# Mutating a nanobody against an aspartate/glutamate racemase family protein

The target was an aspartate/glutamate racemase family protein from Pseudomonadota.

Target sequence: MNVTAHFRARPVAGASLGILVLDTRFPRLPGDIAHARTWPFPVQYKVVRGASIEKVVHRGAEGLLPLFLDAARELVDMGVDGIATSCGFLSIFQKELAEQCPVPVAASSLLQVPLVQRLLPSSRRVGVLTFAAERLSAAHLQASGAPPDTPLGDVPADSEFRRSLQEGRAADPSVLRAEVIAAAQDLVQRHPDIGALVVECTNMPAYSADLREHLGMPVYDIVSLVEWFHAGLQPRRFG

Starting nanobody: DVQLVESGGGLVQPGGSLRLSCAASESSFSKTTMAWYRQGPGEQRELVAVITSKGYTDYADSVKGRFTISRDNAKNMVYLLMSNLRPEDTAVYYCNRAGDGPWGQGTQVTVSS

Folding the sequences together gives this model.
């Protein structure tokens, strides 16, 4: 019997999942990765100081890996058994984080693309809805195992969605919902062979049910990835 | 500062129609999501209709099928065509850059009866 699993010398007990959060300050809804009530299990959060949307998304996260590694080590020291990140663009760090962290790492909802593709007939493919398609490169896709020609959709650069997140402003949820739905509909219209959607942006899952209803296809996001990931960290007991 | 000027309101009979207009001073208008809101007496401001930069539209349930939002990006204009008006549509109507105050003075719509 492993009694130490019950009373390990850790500062915090009971939270198997740690989440690395970008250094951002905008209002969040349930469904956002960094809203604590999104999760049906306890989570630990660590803000990665200096990791802004500008640096991670628009500047390719250049030079930021050490900040994420240091924050990940702090989460491990607090007692987490696995780590997720708050931005799907961090797929480019997936290999390095997994190699250097002593716990498993799920750096992006994009990790789901290869799995979801196997659920579809060969005539259909996975589309990706992202924060900024012009910044989600073939390297980001390849790092998650997604095909380099994966169809991409996004919210426009001047959208309320982008401005709200980048400026830290409150925004009308009904307007944000309309922008996210419009982006997904545009994507599917341009690529009618899409049979499922993976949402890259960890701030969009509040709208995933609306996307499912409007598109008539399965929608996967950071919530589905993290819940799947957590199930491996804390498998349910039966009986 | 962006200025939004609403017009086209007035007094109308139930079942009637009105077309509201919103003029925007900002030249980047074609890249923004725009919305109509309304505020009835003693009520909170509520979203009526939204139109994205690419033309996707959505409506409050209370106005679906009766109201149509549209835009003319060349003229920096947003419109709200209101048909089959009801007394409960009585309100001050405001155009806004999707929750990005400040608010204009609005235009009064009164449906008498």
């Amino acid at each position: 019997m492993n009694v130490t699993a019950h009373f390990r010398a850790r500062p915090v007990a009971g939270a198997s999942l740690g989440i690395l959060v970008l250094d951002t300050r905008f209002p969040r809804l349930p469904g956002d990765i960094a809203h604590a009530r999104t999760w049906p299990f306890p989570v630990q959060y660590k803000v990665v100081r200096g990791a802004s949307i500008e640096k991670v998304v628009h500047r390719g996260a250049e030079g930021l890996l050490p900040l994420f590694l240091d924050a990940a080590r702090e989460l491990v020291d607090m007692g987490v058994d696995g780590i997720a990140t708050s931005c799907g663009f961090l797929s480019i760090f997936q290999k390095e984080l997994a190699e250097q962290c002593p716990v498993p790492v799920a750096a992006s909802s994009l990790l789901q693309v290869p799995l979801v593709q196997r659920l579809l007939p060969s005539s259909r493919r996975v589309g990706v809805l992202t924060f900024a398609a012009e910044r989600l490169s073939a390297a980001h896709l390849q790092a998650s195992g997604a095909p380099p020609d994966t169809p991409l959709g996004d919210v426009p650069a001047d959208s309320e969605f982008r401005r709200s997140l980048q400026e830290g402003r409150a925004a009308d949820p009904s307007v944000l919902r309309a922008e996210v739905i419009a982006a997904a509909q545009d994507l599917v219209q341009r690529h009618p062979d899409i049979g499922a959607l993976v949402v890259e942006c960890t701030n969009m899952p509040a709208y995933s049910a609306d996307l499912r209803e409007h598109l008539g296809m399965p929608v996967y996001d950071i919530v589905s990835l993290v819940e799947w990931f957590h199930a491996g960290l804390q498998p349910r007991r039966f009986g | 500062d962006v200025q939004l000027v609403e017009s086209g309101g007035g007094l109308v009979q139930p079942g009637g129609s009105l077309r509201l207009s919103c003029a925007a001073s900002e030249s980047s208008f074609s890249k923004t999501t725009m919305a109509w809101y309304r505020q009835g007496p003693g009520e909170q401001r509520e979203l009526v209709a939204v139109i994205t930069s690419k033309g996707y539209t959505d409506y409050a349930d209370s106005v679906k099928g009766r109201f149509t939002i549209s835009r003319d990006n060349a003229k920096n204009m947003v419109y709200l065509l209101m048909s089959n008006l009801r007394p409960e549509d009585t309100a001050v109507y405001y155009c806004n850059r999707a929750g990005d105050g400040p608010w204009g003075q609005g235009t009064q719509v009164t449906v008498s009866s």

All structures and effects on binding described here were computed by a prediction model, and none was measured at the bench.

## V50F

The first mutation put phenylalanine in place of Val50, a CDR2 residue that rested against Ala178 in a target helix. The mutant was predicted to bind far worse than the starting design, which remained the baseline. No reliable binding geometry emerged, possibly because the ring was too bulky to fit against the helix.

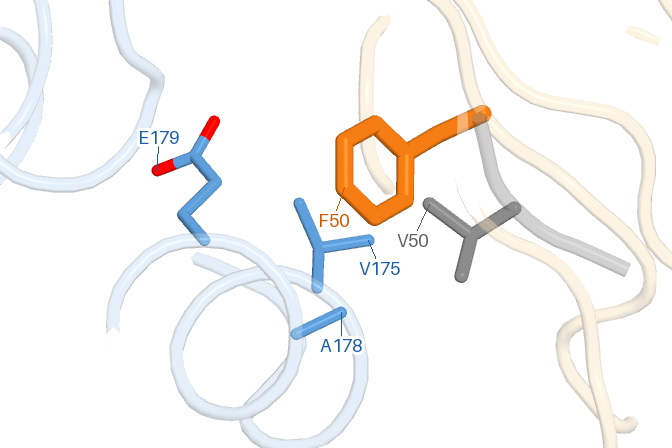
V50F is shown beside target Val175, Ala178 and Glu179, with the old side chain gray, the new one orange and target residues blue. These views use one predicted model apiece and draw its polar contacts as dashes; the text goes by what most predictions agree on, which may be fewer bonds.

## T52I and Y56K

Two CDR2 residues changed together: Thr52, which touched target Ala178, Glu179 and Ala182, and Tyr56, which lay across target Ala178, Ile181, Ala182 and Gln185. Predicted affinity fell, and both mutations were dropped. The mutant's placement was uncertain. Isoleucine may have crowded the helix, or charged lysine may have suited the largely nonpolar patch poorly, but the effects could not be separated.

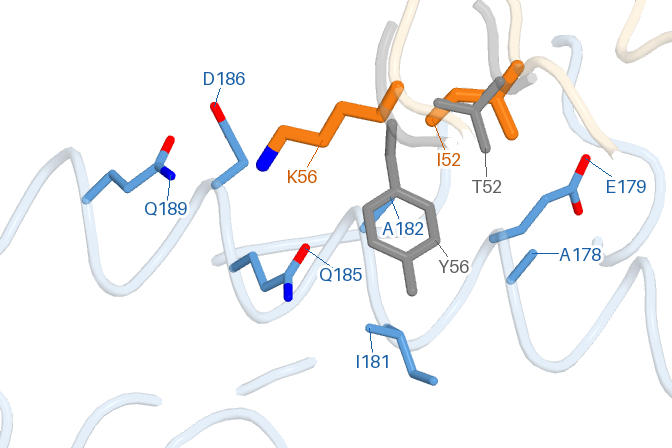
T52I and Y56K are shown with target Ala178, Glu179, Ile181, Ala182 and Gln185.

## Y56L

Tyr56 alone was changed to leucine, removing the ring that covered the target helix from Ala178 to Gln185. The calculation strongly disfavored this mutant, so tyrosine stayed. The model found no convincing complex. Leucine is hydrophobic but shorter and branched, so the patch probably needed the reach or flat face of a ring.

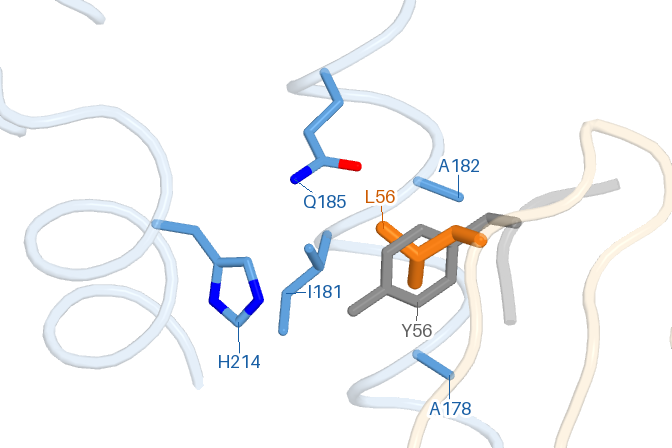
Y56L appears alongside target Ala178, Ile181, Ala182, Gln185 and His214.

## V50P

Proline replaced the binder's Val50, the neighbor of target Ala178. This was predicted to weaken binding greatly, and the baseline was unchanged. New contacts could not be assigned with confidence. Proline lacks a backbone amide hydrogen and restricts the chain, so it may have distorted the strand leading into the CDR2 loop.

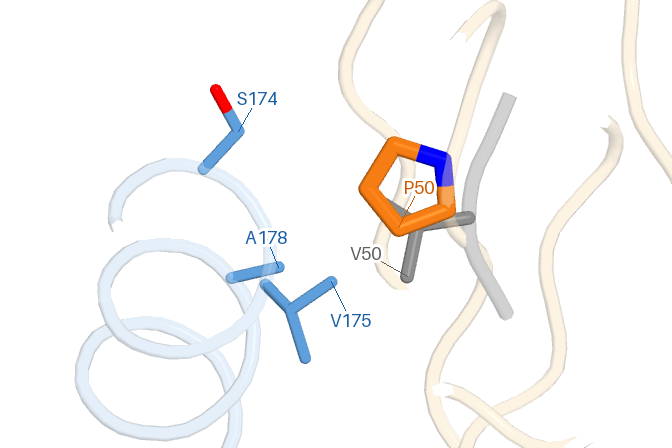
V50P is drawn with target Ser174, Val175 and Ala178.

## D58G

Asp58 in CDR2, which formed a salt bridge with target Arg177, became glycine. Predicted affinity fell steeply, and aspartate was retained. The mutant had no dependable pose. Glycine cannot pair with arginine, which was a likely cause, although a looser backbone could also have contributed.

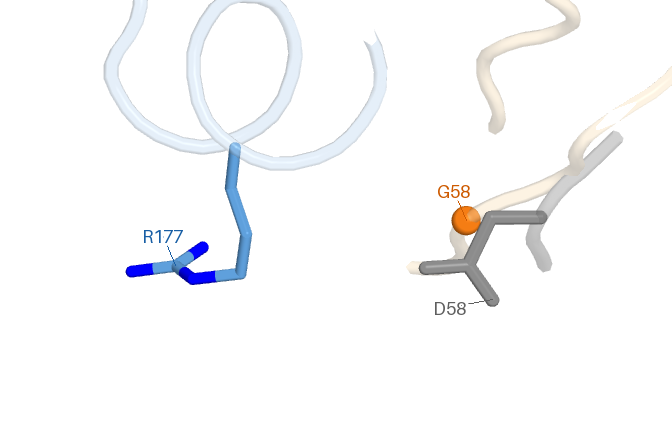
D58G is shown next to target Arg177.

## K31R and T52V

Lys31 in CDR1, in contact with target Asp158, became arginine, while Thr52 in CDR2, against target Ala178, Glu179 and Ala182, became valine. The pair was predicted to bind better and became the baseline.

Both new residues kept the same partners. Valine is shaped like threonine but has a methyl in place of the hydroxyl, which may have suited the alanines, while arginine may have reached the aspartate more easily. Neither mutation was tested alone, so neither could take the credit.

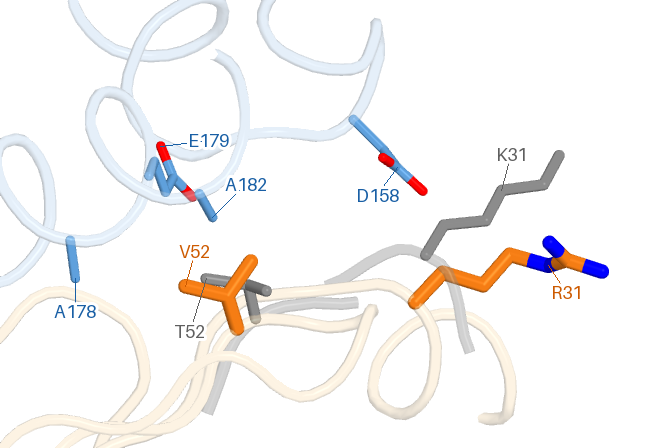
K31R and T52V appear with target Asp158, Ala178, Glu179 and Ala182.

## D58N and D100Y

This mutant neutralized two binder aspartates: Asp58, paired with target Arg177, and Asp100 in CDR3, which in this baseline only grazed target Ala170. The combination was expected to reduce affinity and was discarded. Asn58 made only faint contact with target Ala178, as did Tyr100 with target Arg169. Loss of the salt bridge would agree with D58G, though the tyrosine may have shared the blame.

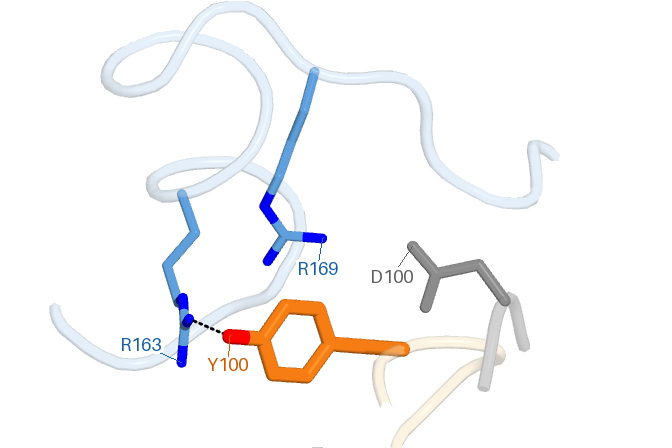
D100Y is shown near target Arg163 and Arg169, with the old binder laid onto the new pose.

## T32Q

Glutamine replaced Thr32, a CDR1 residue that brushed target Asp158. Predicted affinity was essentially unchanged, and the baseline kept threonine. Gln32 found no consistent partner on the target, so its extra length apparently added nothing.

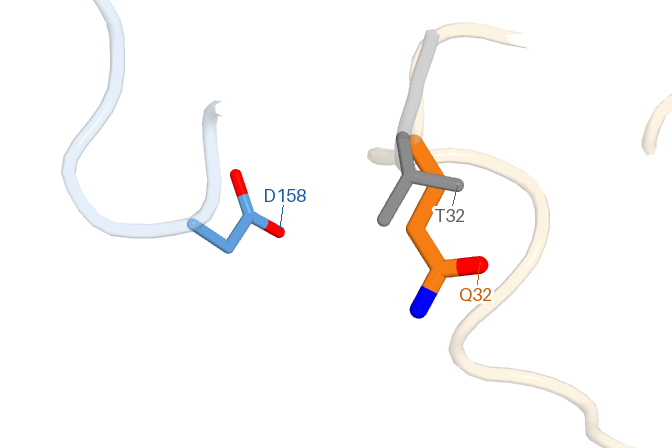
T32Q is drawn beside target Asp158.

## A98G

Ala98 in CDR3 was trimmed to glycine. It had pressed against target Glu160, and its backbone had hydrogen-bonded to the backbone of target Asp172. Predicted affinity rose sharply, and A98G joined the baseline.

Gly98 kept the hydrogen bond and gave up the Glu160 contact. The methyl group may have been an obstruction, or glycine's wider range of backbone angles may have let the loop settle with less strain. A contact seen in a model is not necessarily a helpful one.

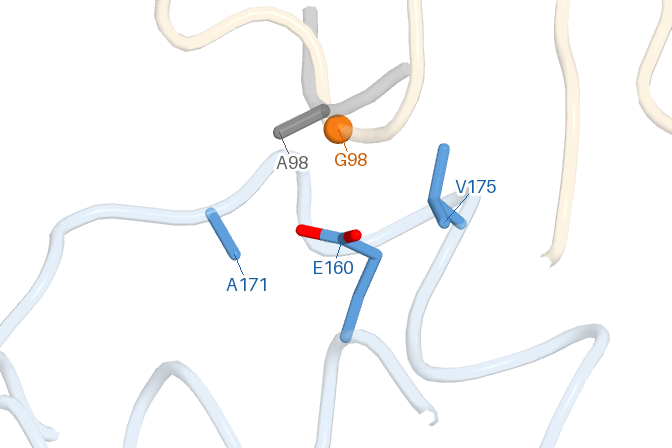
A98G appears among target Glu160, Ala171 and Val175.

## G98M

The binder's Gly98, bonded through its backbone to target Asp172, was next changed to methionine. The mutant was predicted to bind far worse, so glycine remained. The nanobody could no longer be placed reliably. Together with the alanine comparison, this suggested that there was little room for a side chain where the two backbones met.

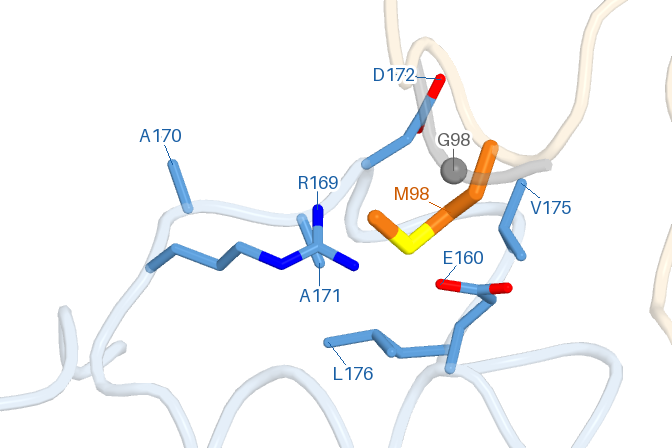
G98M is shown with target Glu160, Arg169 through Asp172, Val175 and Leu176.

## Y56F

This mutation removed the hydroxyl from binder Tyr56, which in this baseline hydrogen-bonded to target His214 as well as covering the helix. The calculation had no clear preference, and tyrosine was kept. Phe56 lost the hydrogen bond but still lay on target Ala178, Ile181, Ala182 and Gln185. Set beside Y56L, this implied that the aromatic ring mattered more than its hydroxyl.

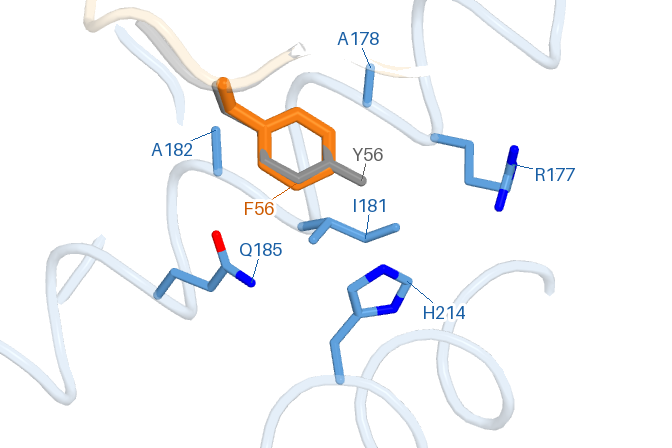
Y56F is drawn with target Arg177, Ala178, Ile181, Ala182, Gln185 and His214.

## V52D and D100Y

Binder Val52, against target Ala178, Glu179 and Ala182, became aspartate. Binder Asp100, by now salt-bridged to target Arg169 and touching Ala170, became tyrosine. The pair was expected to reduce affinity greatly and was not kept.

No trustworthy complex was predicted. Asp52 would have brought a negative charge to a nonpolar spot beside a glutamate, while Tyr100 could not have kept the salt bridge. Either or both could have caused the loss.

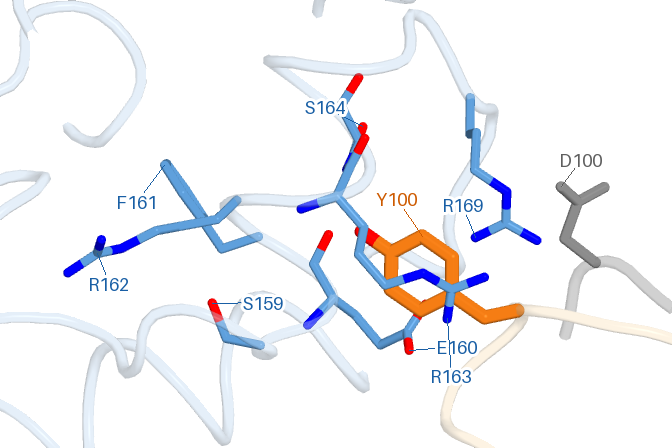
D100Y is shown with target Ser159 through Ser164 and Arg169, with the mutant laid onto the earlier design's pose.

## R31H

Histidine replaced Arg31 in CDR1, which leaned on target Asp158 and now formed a salt bridge with it. The mutant was disfavored by the calculation, leaving arginine in place. His31 scarcely reached the aspartate. Being shorter and mostly uncharged at neutral pH, it was probably a poorer partner for the carboxylate.

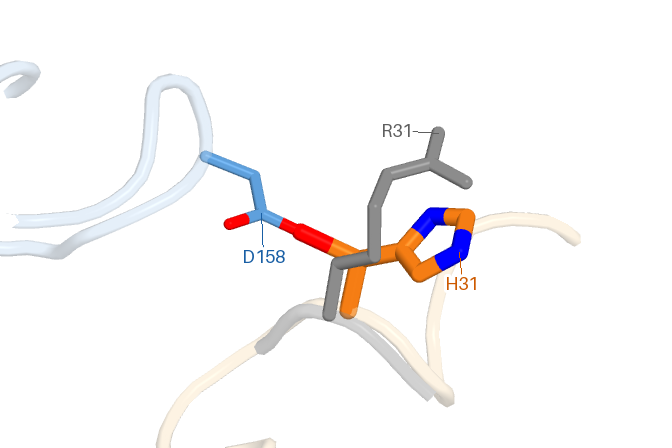
R31H appears next to target Asp158.

## R97K

Arg97 in CDR3 became lysine. The arginine had hydrogen-bonded to the backbone of target Asp158, formed a salt bridge with target Glu160 and lain against target Arg163 despite their like charges. The mutation was predicted to weaken binding and was set aside. Lys97 kept the salt bridge but lost the Asp158 and Arg163 contacts, suggesting that arginine's broad guanidinium group supplied more than charge.

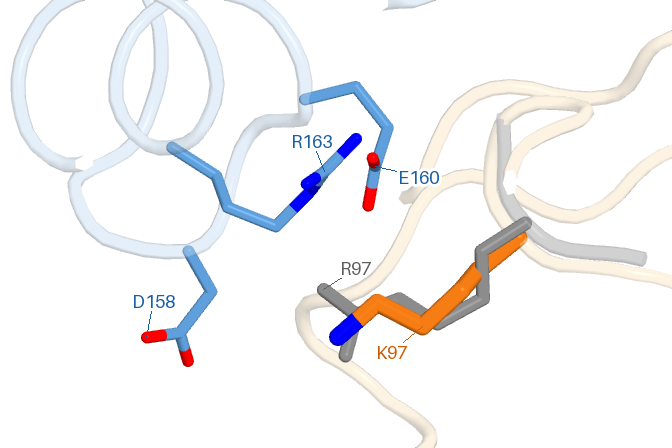
R97K is drawn with target Asp158, Glu160 and Arg163.

## S53G

Ser53 in CDR2, in marginal contact with target Pro156, was changed to glycine. This was predicted to strengthen binding, and the mutant became the baseline.

Gly53 had no lasting target contact, but the interface shifted elsewhere. Binder Thr32 settled against target Pro156 and Ser159 and hydrogen-bonded to Asp158. Binder Thr33 and Val50 lost contact with target Val175, and binder Lys54 lost its salt bridge to target Asp186. Removing the serine side chain may have let CDR1 approach closely enough to outweigh those losses.

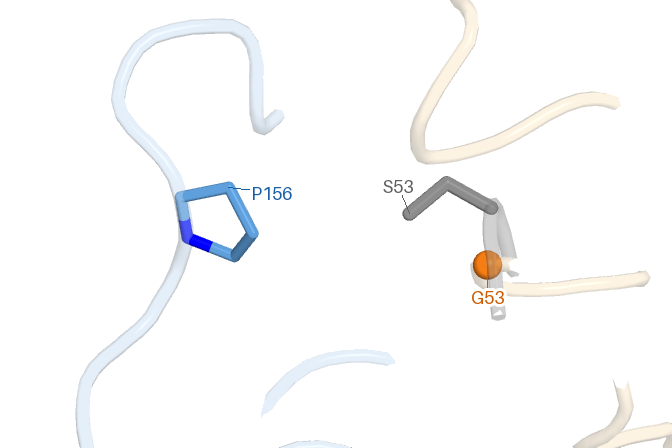
S53G is shown beside target Pro156.

## The design with K31R, T52V, S53G and A98G

The best design carried these four mutations. It was predicted to bind far better than the starting nanobody, and its interface was modelled with confidence.

Final sequence: DVQLVESGGGLVQPGGSLRLSCAASESSFSRTTMAWYRQGPGEQRELVAVIVGKGYTDYADSVKGRFTISRDNAKNMVYLLMSNLRPEDTAVYYCNRGGDGPWGQGTQVTVSS

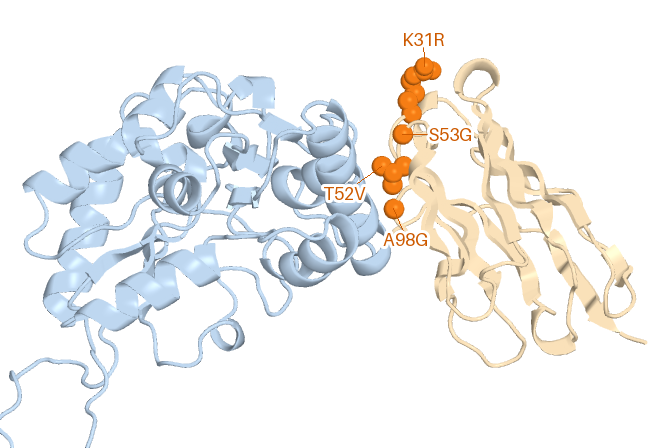
The whole final complex is shown with the target pale blue, the binder pale orange and the side chains that differ from the start as orange spheres.

## What this target wanted from a binder

Along the target helix around Ala178 and Ala182, the predictions favored compact nonpolar side chains at binder positions 50 and 52 and an aromatic ring at 56, either tyrosine or phenylalanine. Polar contacts bordered this patch, with binder Asp58 pairing with target Arg177. Binder Thr33 and framework Tyr37 hydrogen-bonded to target Glu179 and Asp172, respectively, although neither was varied.

Near the target loops, the favored design had arginine at binder position 97 to engage target Asp158 and Glu160, glycine at 98 to meet the backbone of target Asp172, and aspartate at 100 opposite target Arg169. Arginine was preferred to histidine at 31, and glycine at 53 came with closer contact by binder Thr32.

The calculations argued against phenylalanine or proline at 50, leucine at 56, lysine at 97, a side chain at 98 and loss of the acid at 58. Aspartate at 52 and tyrosine at 100 were also suspect, but they were disfavored only in double mutants.